Interviewer: The target is the PTS IIA-like nitrogen-regulatory protein PtsN from a Gammaproteobacteria bacterium: MQISEILSSDSVLCGQSCSSKKSTLEELSKLLADTDPSISYIEVFDCLIAREKLGSTGLGKGVAIPHGRFKGGKKTIAAFIQLQHGINYDAIDDAPVDILFALLVPEDSTDEHLKILSHLAELFSNNETLEQLRSESSIDRIYKILTG

The starting design is a 75-residue minibinder: GREEVRRRIREVDELIRQLFIPAIKVMFAFDEAYAQIGGGEKVRLVREYQATRGKYKEISRILNEMKRELEAMLQ

Folding the sequences together gives this model.
């Protein structure tokens, strides 16, 4: 599975000024819900928040992968935000988070997300890639880095 | 000498970078187990996961402190 199959350039934002974990998750929820008018962003937000309460999805190096299994979902969908300034996220290295790649996975999905997460792990483990994502101001260029 | 210190910094940096993948894998394993376990065992699993995250935070703090100490030796 390729990132381009789950991420539209319409679901990518950059240079965002969200200042808290909660407001950033709300913005990501709106991006995710915009992919399907039958999806309520409030229900997506509740889903992402519920998962975060089990343990922050901030994985270090300024990266978070907010995610959840969504009962109303038919396929995996994604959204991406690059923040202008890092936010407190209770990340595993206590560093501020400024790169967020959100995932909604169908509740009955078993193996689909493992391939996506393996790809994201490789992508975000590369420090040069992270610096490119942080310095870029073009949504189209960010989309290309993410899907490349 | 200074080159040995720089080599040590690169080694610590590599260890910090290497923490990223295991953290993701632990998160995946937790998510999969959480989806399959029921009832009161979920509470125990969450507690264990949060404790594991705490240990990762401590390791990350120690590695970053080591790096800062090594960098100070170059000043």
């Amino acid at each position: 599975m390729q990132i381009s199959e789950i991420l539209s350039s319409d679901s990518v934002l950059c240079g965002q000024s969200c200042s808290s974990k909660k407001s950033t998750l709300e913005e990501l929820s709106k991006l995710l819900a915009d992919t399907d008018p039958s999806i309520s962003y409030i229900e997506v937000f509740d889903c992402l928040i519920a998962r975060e309460k089990l343990g922050s999805t901030g994985l270090g190096k300024g990266v978070a992968i907010p995610h959840g299994r969504f009962k109303g979902g038919k396929k995996t969908i994604a959204a991406f935000i690059q923040l202008q300034h890092g936010i407190n996220y209770d990340a595993i290295d206590d560093a501020p988070v400024d790169i967020l790649f959100a995932l909604l996975v169908p509740e009955d999905s078993t193996d689909e997300h493992l391939k996506i997460l393996s790809h994201l792990a490789e992508l975000f483990s590369n420090n040069e890639t992270l610096e490119q994502l942080r310095s870029e101001s073009s949504i189209d260029r960010i989309y290309k880095i993410l899907t490349g | 000498g200074r080159e040995e210190v720089r080599r040590r910094i690169r080694e610590v940096d590599e260890l910090i970078r290497q923490l990223f993948i295991p953290a993701i894998k632990v998160m995946f394993a937790f998510d999969e187990a959480y989806a399959q376990i029921g009832g009161g065992e979920k509470v125990r699993l969450v507690r264990e996961y949060q404790a594991t995250r705490g240990k990762y935070k401590e390791i990350s703090r120690i590695l970053n402190e080591m790096k800062r100490e090594l960098e100070a030796m170059l000043q």

How does it sit?

Designer: Two helices make contact. On the first, binder F20, I21, I24, M27 and F28 cover a largely nonpolar target patch around L59, L117 and A121, while binder D31 pairs with target R51. The second follows the target's L54–S56 stretch and its acidic D90–D94 loop. All structures and outcomes here are computed predictions, not assay measurements.

Interviewer: Take I24->R + K57->E. Binder I24 rests on target L59 and A121, and binder K57 forms salt bridges with target D90 and D94. Which binds more tightly, this design or the start?

Designer: The start, by prediction, so it remains the working design. R24 finds backbone hydrogen bonds but brings charge into a nonpolar patch, and E57 loses both salt bridges and faces acids. Either could be responsible.

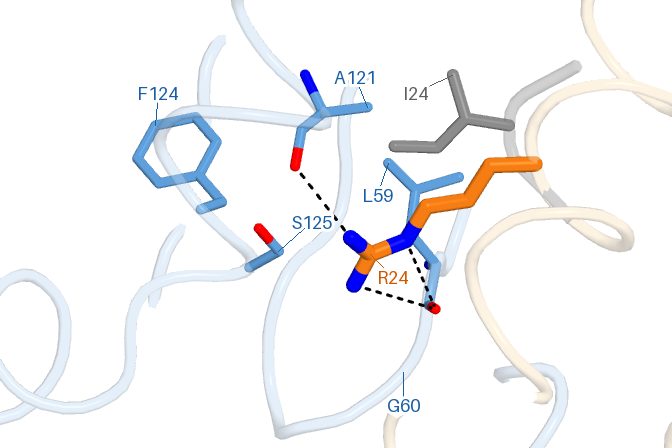
I24->R beside target L59, A121 and F124, with the old side chain gray, the new one orange and target residues blue. Here and below, any dashes link polar atoms that lie close in one sampled model; the text goes by what most predictions agree on, which may be fewer bonds.

Interviewer: In Q50->R + Y56->Q, the glutamine hydrogen-bonds to target L54's backbone and the tyrosine lies against target I92. Harmful or helpful?

Designer: Helpful, the prediction says, and this becomes the working design. R50 reaches the backbones of both target K53 and L54, while Q56 keeps the I92 contact. Arginine suits backbone carbonyls, but the credit can't be assigned from this pair.

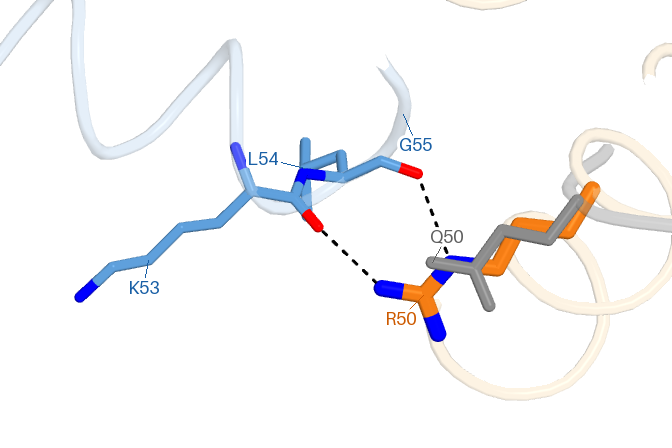
Q50->R beside target K53, L54 and G55.

Interviewer: Binder F30 leans on target R51 and L54. Does F30->Y bind more tightly or more loosely than the working design?

Designer: More loosely, as modelled. Y30 has no lasting target contact. Perhaps the hydroxyl doesn't fit where the plain ring sits.

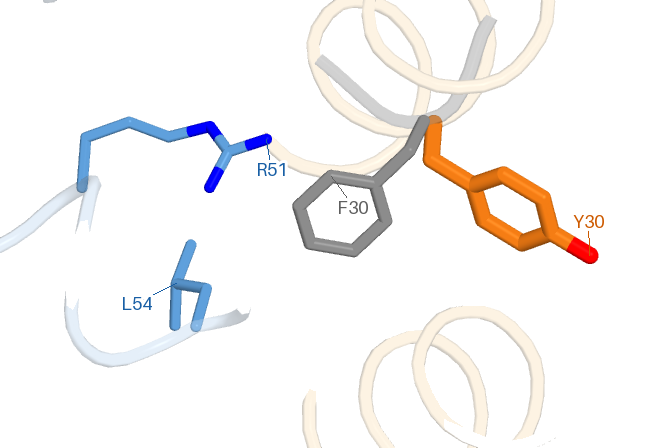
F30->Y beside target R51 and L54.

Interviewer: Y49->R + K57->I replaces a hydrogen bond to target R51 and the lysine facing the acidic loop. Is binding tightened or loosened?

Designer: Greatly loosened, in the prediction. R49 makes no stable contact, and I57 keeps only target I92. Binder R50 and R53 each lose a backbone hydrogen bond too. Repulsion between R49 and target R51 may add to the cost of the missing salt bridges.

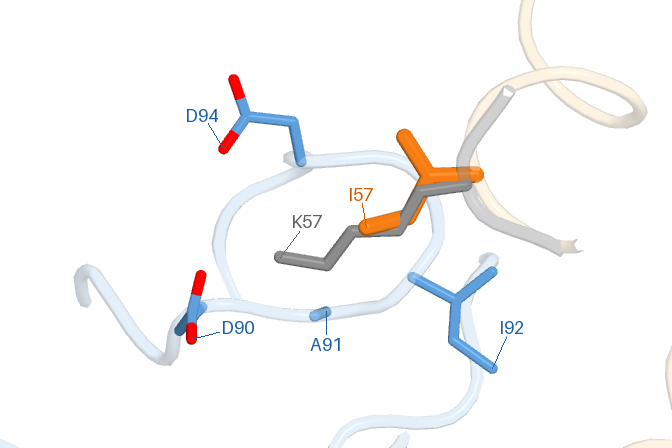
K57->I beside target D90, I92 and D94.

Interviewer: I16->V + Y49->N changes that tyrosine and an isoleucine that grazes target K61. Which design binds better?

Designer: The working design is predicted to. V16 has no persistent contact, and N49 only brushes target L54 and G55. Asparagine is probably too short to reach R51, though the valine may also matter.

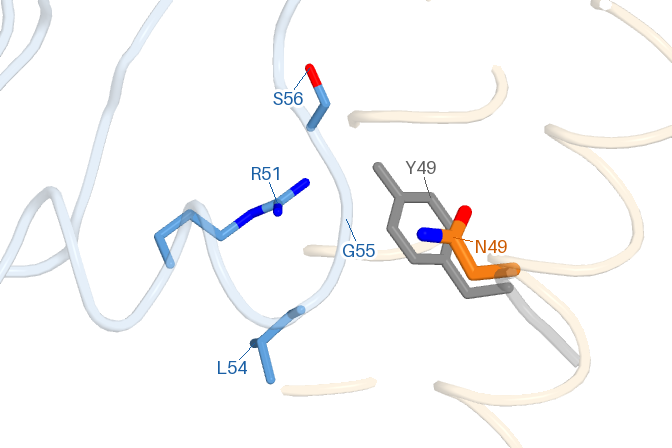
Y49->N beside target R51, L54 and G55.

Interviewer: Binder N64 has no regular contact with the target. Does N64->H harm or help?

Designer: Neither, by the computed result, so N64 stays. The histidine just skims target D93, probably too peripheral a contact to matter.

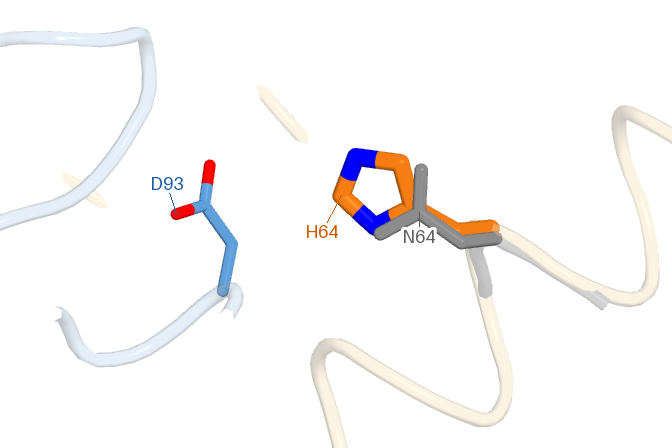
N64->H beside target D93.

Interviewer: Binder R50 hydrogen-bonds to the backbones of target K53 and L54. Is R50->N a tighter or looser binder?

Designer: It is predicted to bind about as well, and R50 stays. Asparagine keeps only the L54 bond, which suggests the second bond adds little.

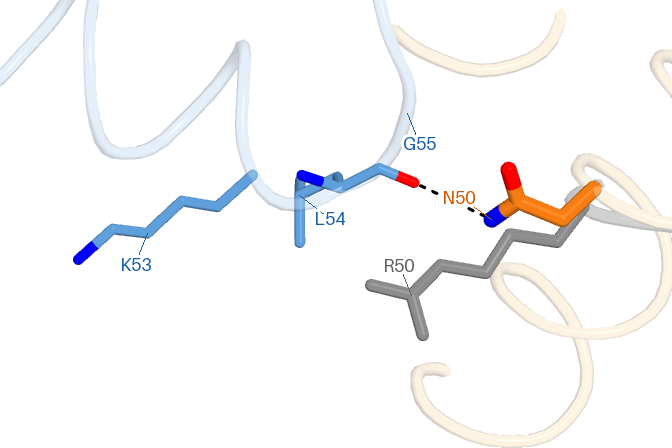
R50->N beside target K53, L54 and G55.

Interviewer: With Q56->Y + K57->W, both old residues touch target I92, and the lysine has its two salt bridges. Tightened or loosened?

Designer: Loosened, according to the model. Y56 still meets I92, and W57 spreads over target I92, D93 and D94, with a bond between its backbone and I92's. Bulky rings may suit this acidic loop less than polar side chains, but the two effects can't be separated.

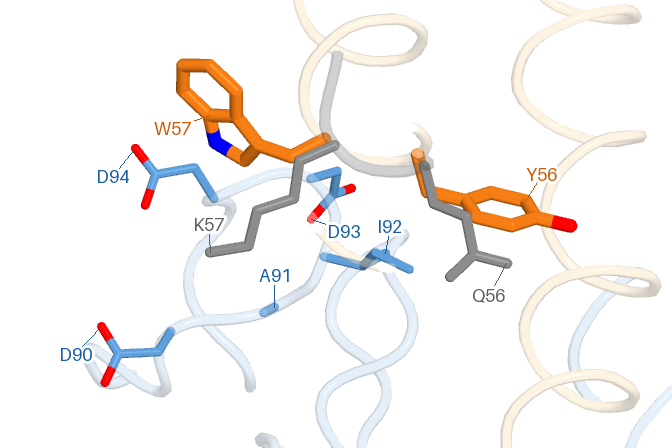
Q56->Y + K57->W beside target D90, I92, D93 and D94.

Interviewer: Binder F20 nestles among target L59, V63, A121, F124 and S125. Which binds more tightly, F20->Y or the working design?

Designer: The working design, in the prediction. Y20 hydrogen-bonds to target G60's backbone but loses V63 and A121. The hydroxyl likely shifts the ring away from useful nonpolar packing.

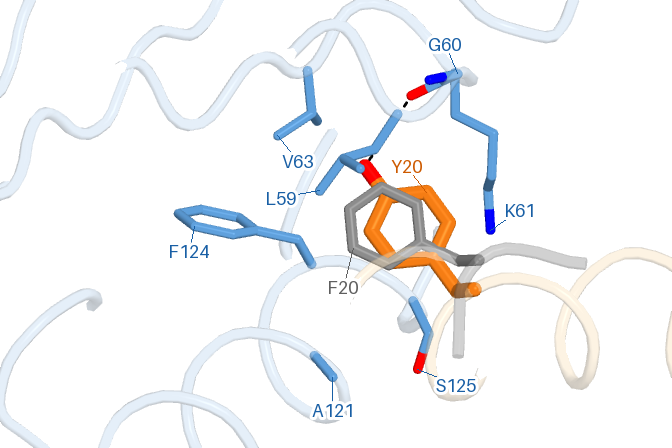
F20->Y beside target L59, G60, V63, A121 and F124.

Interviewer: In M27->F + F28->L, the methionine touches target T57, L59 and H67, and the phenylalanine touches target L114 and L117. Harmful or helpful?

Designer: Harmful, as computed. F27 keeps the same partners, L28 trades L114 for S118, and binder E32 loses its salt bridge to target R69. Both stay hydrophobic, so shape probably matters, though either could be at fault.

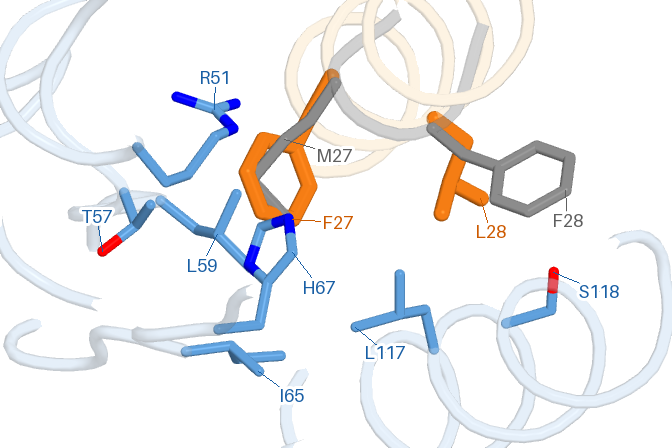
M27->F + F28->L beside target T57, L59, H67 and L117.

Interviewer: R17->Y + Y49->K replaces an arginine against target S125 and the tyrosine bonded to target R51. Tighter or looser?

Designer: Far looser, by prediction. The binder has no reliable placement, so there are no new contacts to interpret. Lysine near target R51 could be unfavorable, but R17->Y may contribute.

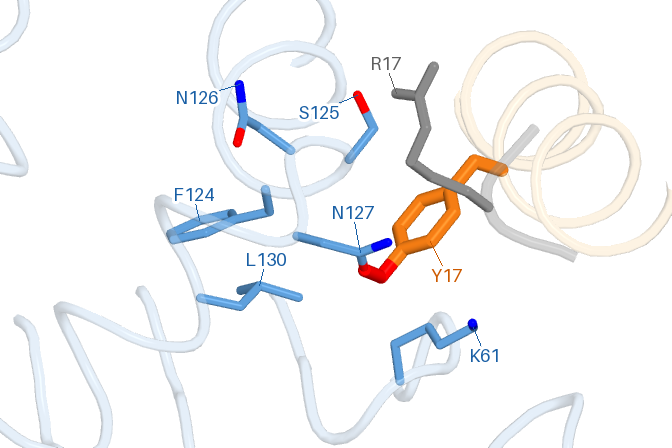
R17->Y beside target K61, F124 and S125.

Interviewer: Consider I24->L + D31->S. The isoleucine contacts target L59, L117 and A121, and the aspartate has a salt bridge to target R51 and a hydrogen bond to H67. Is binding tightened or loosened?

Designer: Tightened, in the model, and both mutations enter the working design. L24 adds target L120, S31 hydrogen-bonds to R51 and H67, and binder M27 and F28 now reach target I65. The helix may settle more snugly, though neither mutation is tested alone.

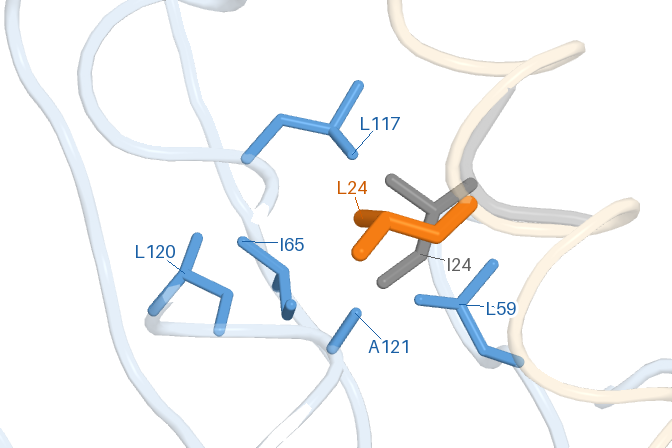
I24->L beside target L59, I65, L117, L120 and A121.

Interviewer: Binder P22 makes no consistent target contact. Which binds better, P22->I or the working design?

Designer: P22->I is predicted to, and it is carried forward. I22 also stays off the target, while nearby packing shifts, with both gains and losses. Proline disrupts helical hydrogen bonding, so replacing it plausibly steadies the helix carrying the hydrophobic face.

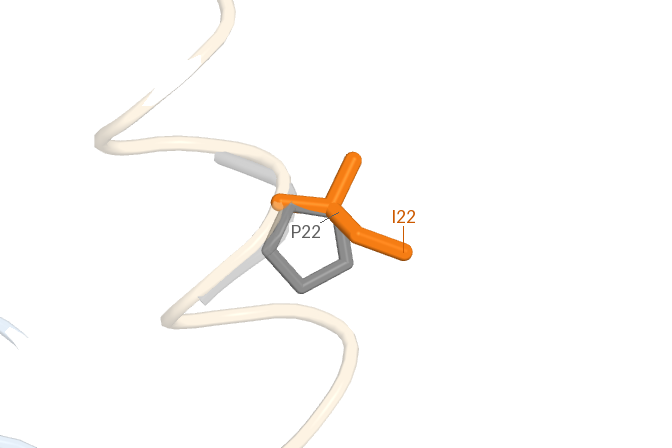
P22->I, with no target residue near enough to be drawn.

Interviewer: K57->N replaces the lysine that pairs with target D90 and D94 and touches I92. Harmful or helpful?

Designer: Neither, in the prediction, so K57 stays. N57 hydrogen-bonds to D94 and the backbone of I92. Those bonds may compensate, so positive charge here appears optional. Binder Y49's bond to target R51 and binder R53's salt bridge to D90 also disappear without evident cost.

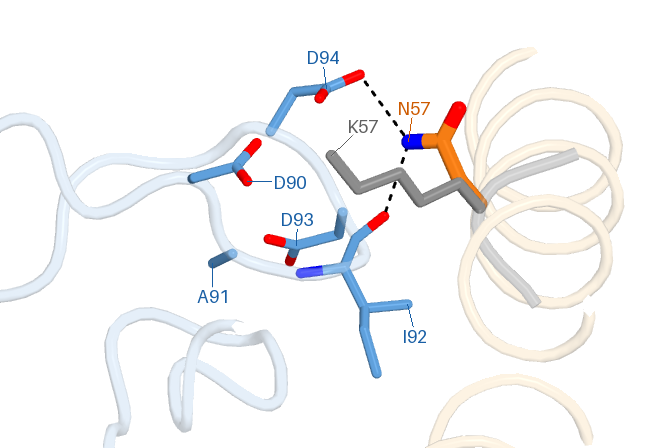
K57->N beside target D90, I92 and D94.

Interviewer: Binder L24 sits among target L59, I65, L117, L120 and A121. Does L24->Y bind more tightly or more loosely?

Designer: About equally, as modelled, and leucine stays. Y24 keeps all five partners and hydrogen-bonds to L117's backbone. This pocket seems to have room for a ring, without rewarding it.

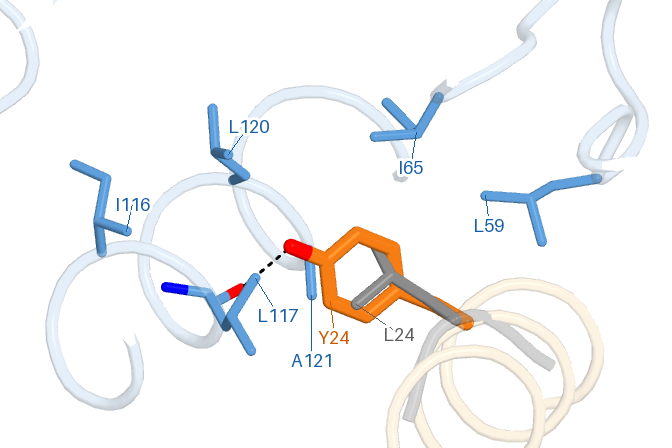
L24->Y beside target L59, I65, L117, L120 and A121.

Interviewer: R50->Q + T52->I changes the arginine bonded to the target backbone and a threonine with no steady contact. Tightened or loosened?

Designer: Seemingly neither, by prediction, so the working design stands. Q50 keeps the bond to target L54, and I52 stays off the interface. Since glutamine does as well here, the earlier gain may owe more to Y56->Q.

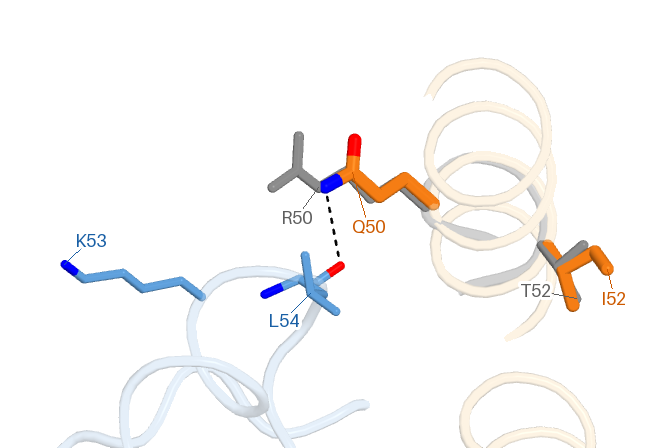
R50->Q + T52->I beside target K53 and L54.

Interviewer: R50->V puts a nonpolar side chain in place of the one bonding to target K53 and L54. Which version binds more tightly?

Designer: They look equivalent in the model, and R50 remains. Valine only grazes L54, so even that backbone bond appears dispensable.

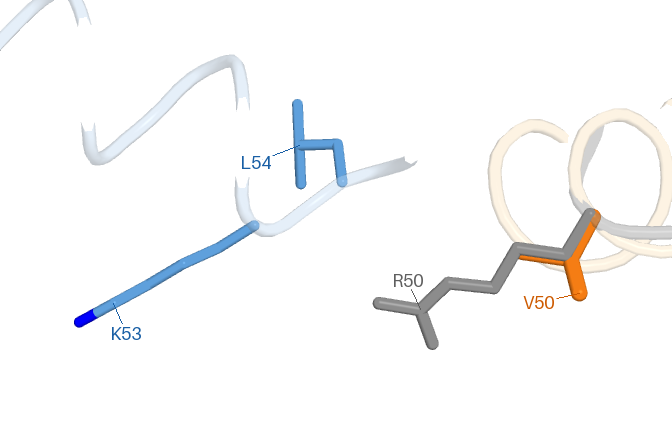
R50->V beside target K53 and L54.

Interviewer: In F20->Y + R53->T, the phenylalanine packs between target L59, V63 and F124. The arginine bonds to the backbones of target S56 and D90, pairs with D90's charge and touches I92. Harmful or helpful?

Designer: Very harmful, the prediction says. Y20 gains backbone bonds to target G60 and F124 but again loses V63. T53 holds no stable contact, and binder F30 comes away from target R51 and L54. F20->Y alone cost less in an earlier working design, which suggests that losing R53's reach adds to the damage.

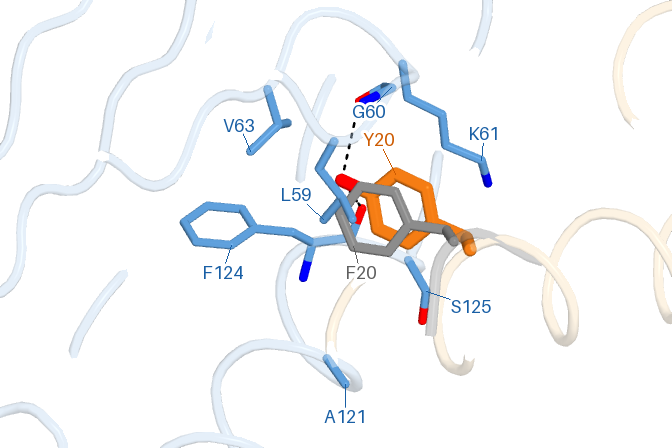
F20->Y beside target L59, G60, V63 and F124.

Interviewer: Which design is best overall?

Designer: The one carrying P22->I + I24->L + D31->S + Q50->R + Y56->Q: GREEVRRRIREVDELIRQLFIIALKVMFAFSEAYAQIGGGEKVRLVREYRATRGKQKEISRILNEMKRELEAMLQ

Its modelled interface is confident, and it is predicted to bind far better than the start.

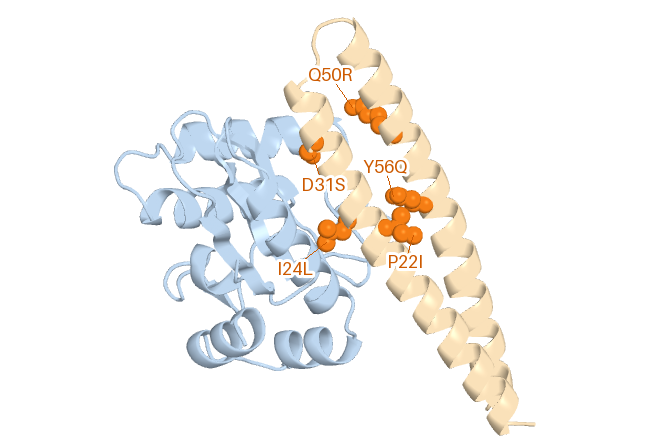
The whole final complex, with the target pale blue, the binder pale orange and side chains that differ from the start as orange spheres.

Interviewer: What does this target want from a binder?

Designer: The predictions favor a proline-free first helix with well-fitted hydrophobic side chains. That means phenylalanine at 20 against target L59, V63 and F124, leucine or tyrosine at 24 near target L117 and L120, and phenylalanine at 30 against target R51 and L54. On evidence from paired mutations, they also favor keeping M27 and F28, with a small polar serine at 31 between target R51 and H67.

On the second helix, they favor tyrosine at 49, arginine at 53 linking the target's S56 and D90, and glutamine at 56, again judged from pairs. Position 57 does equally well with lysine or asparagine bonding to the acidic loop. Position 50 is permissive, and 52 and 64 tolerate the replacements tried.

The predictions argue against adding a hydroxyl to binder F20 or F30. More tentatively, they disfavor arginine at 24, positive charge at 49, a short side chain at 53, and acidic or hydrophobic residues at 57. An extra hydrogen bond is no guarantee of better predicted binding, especially when it costs nonpolar packing.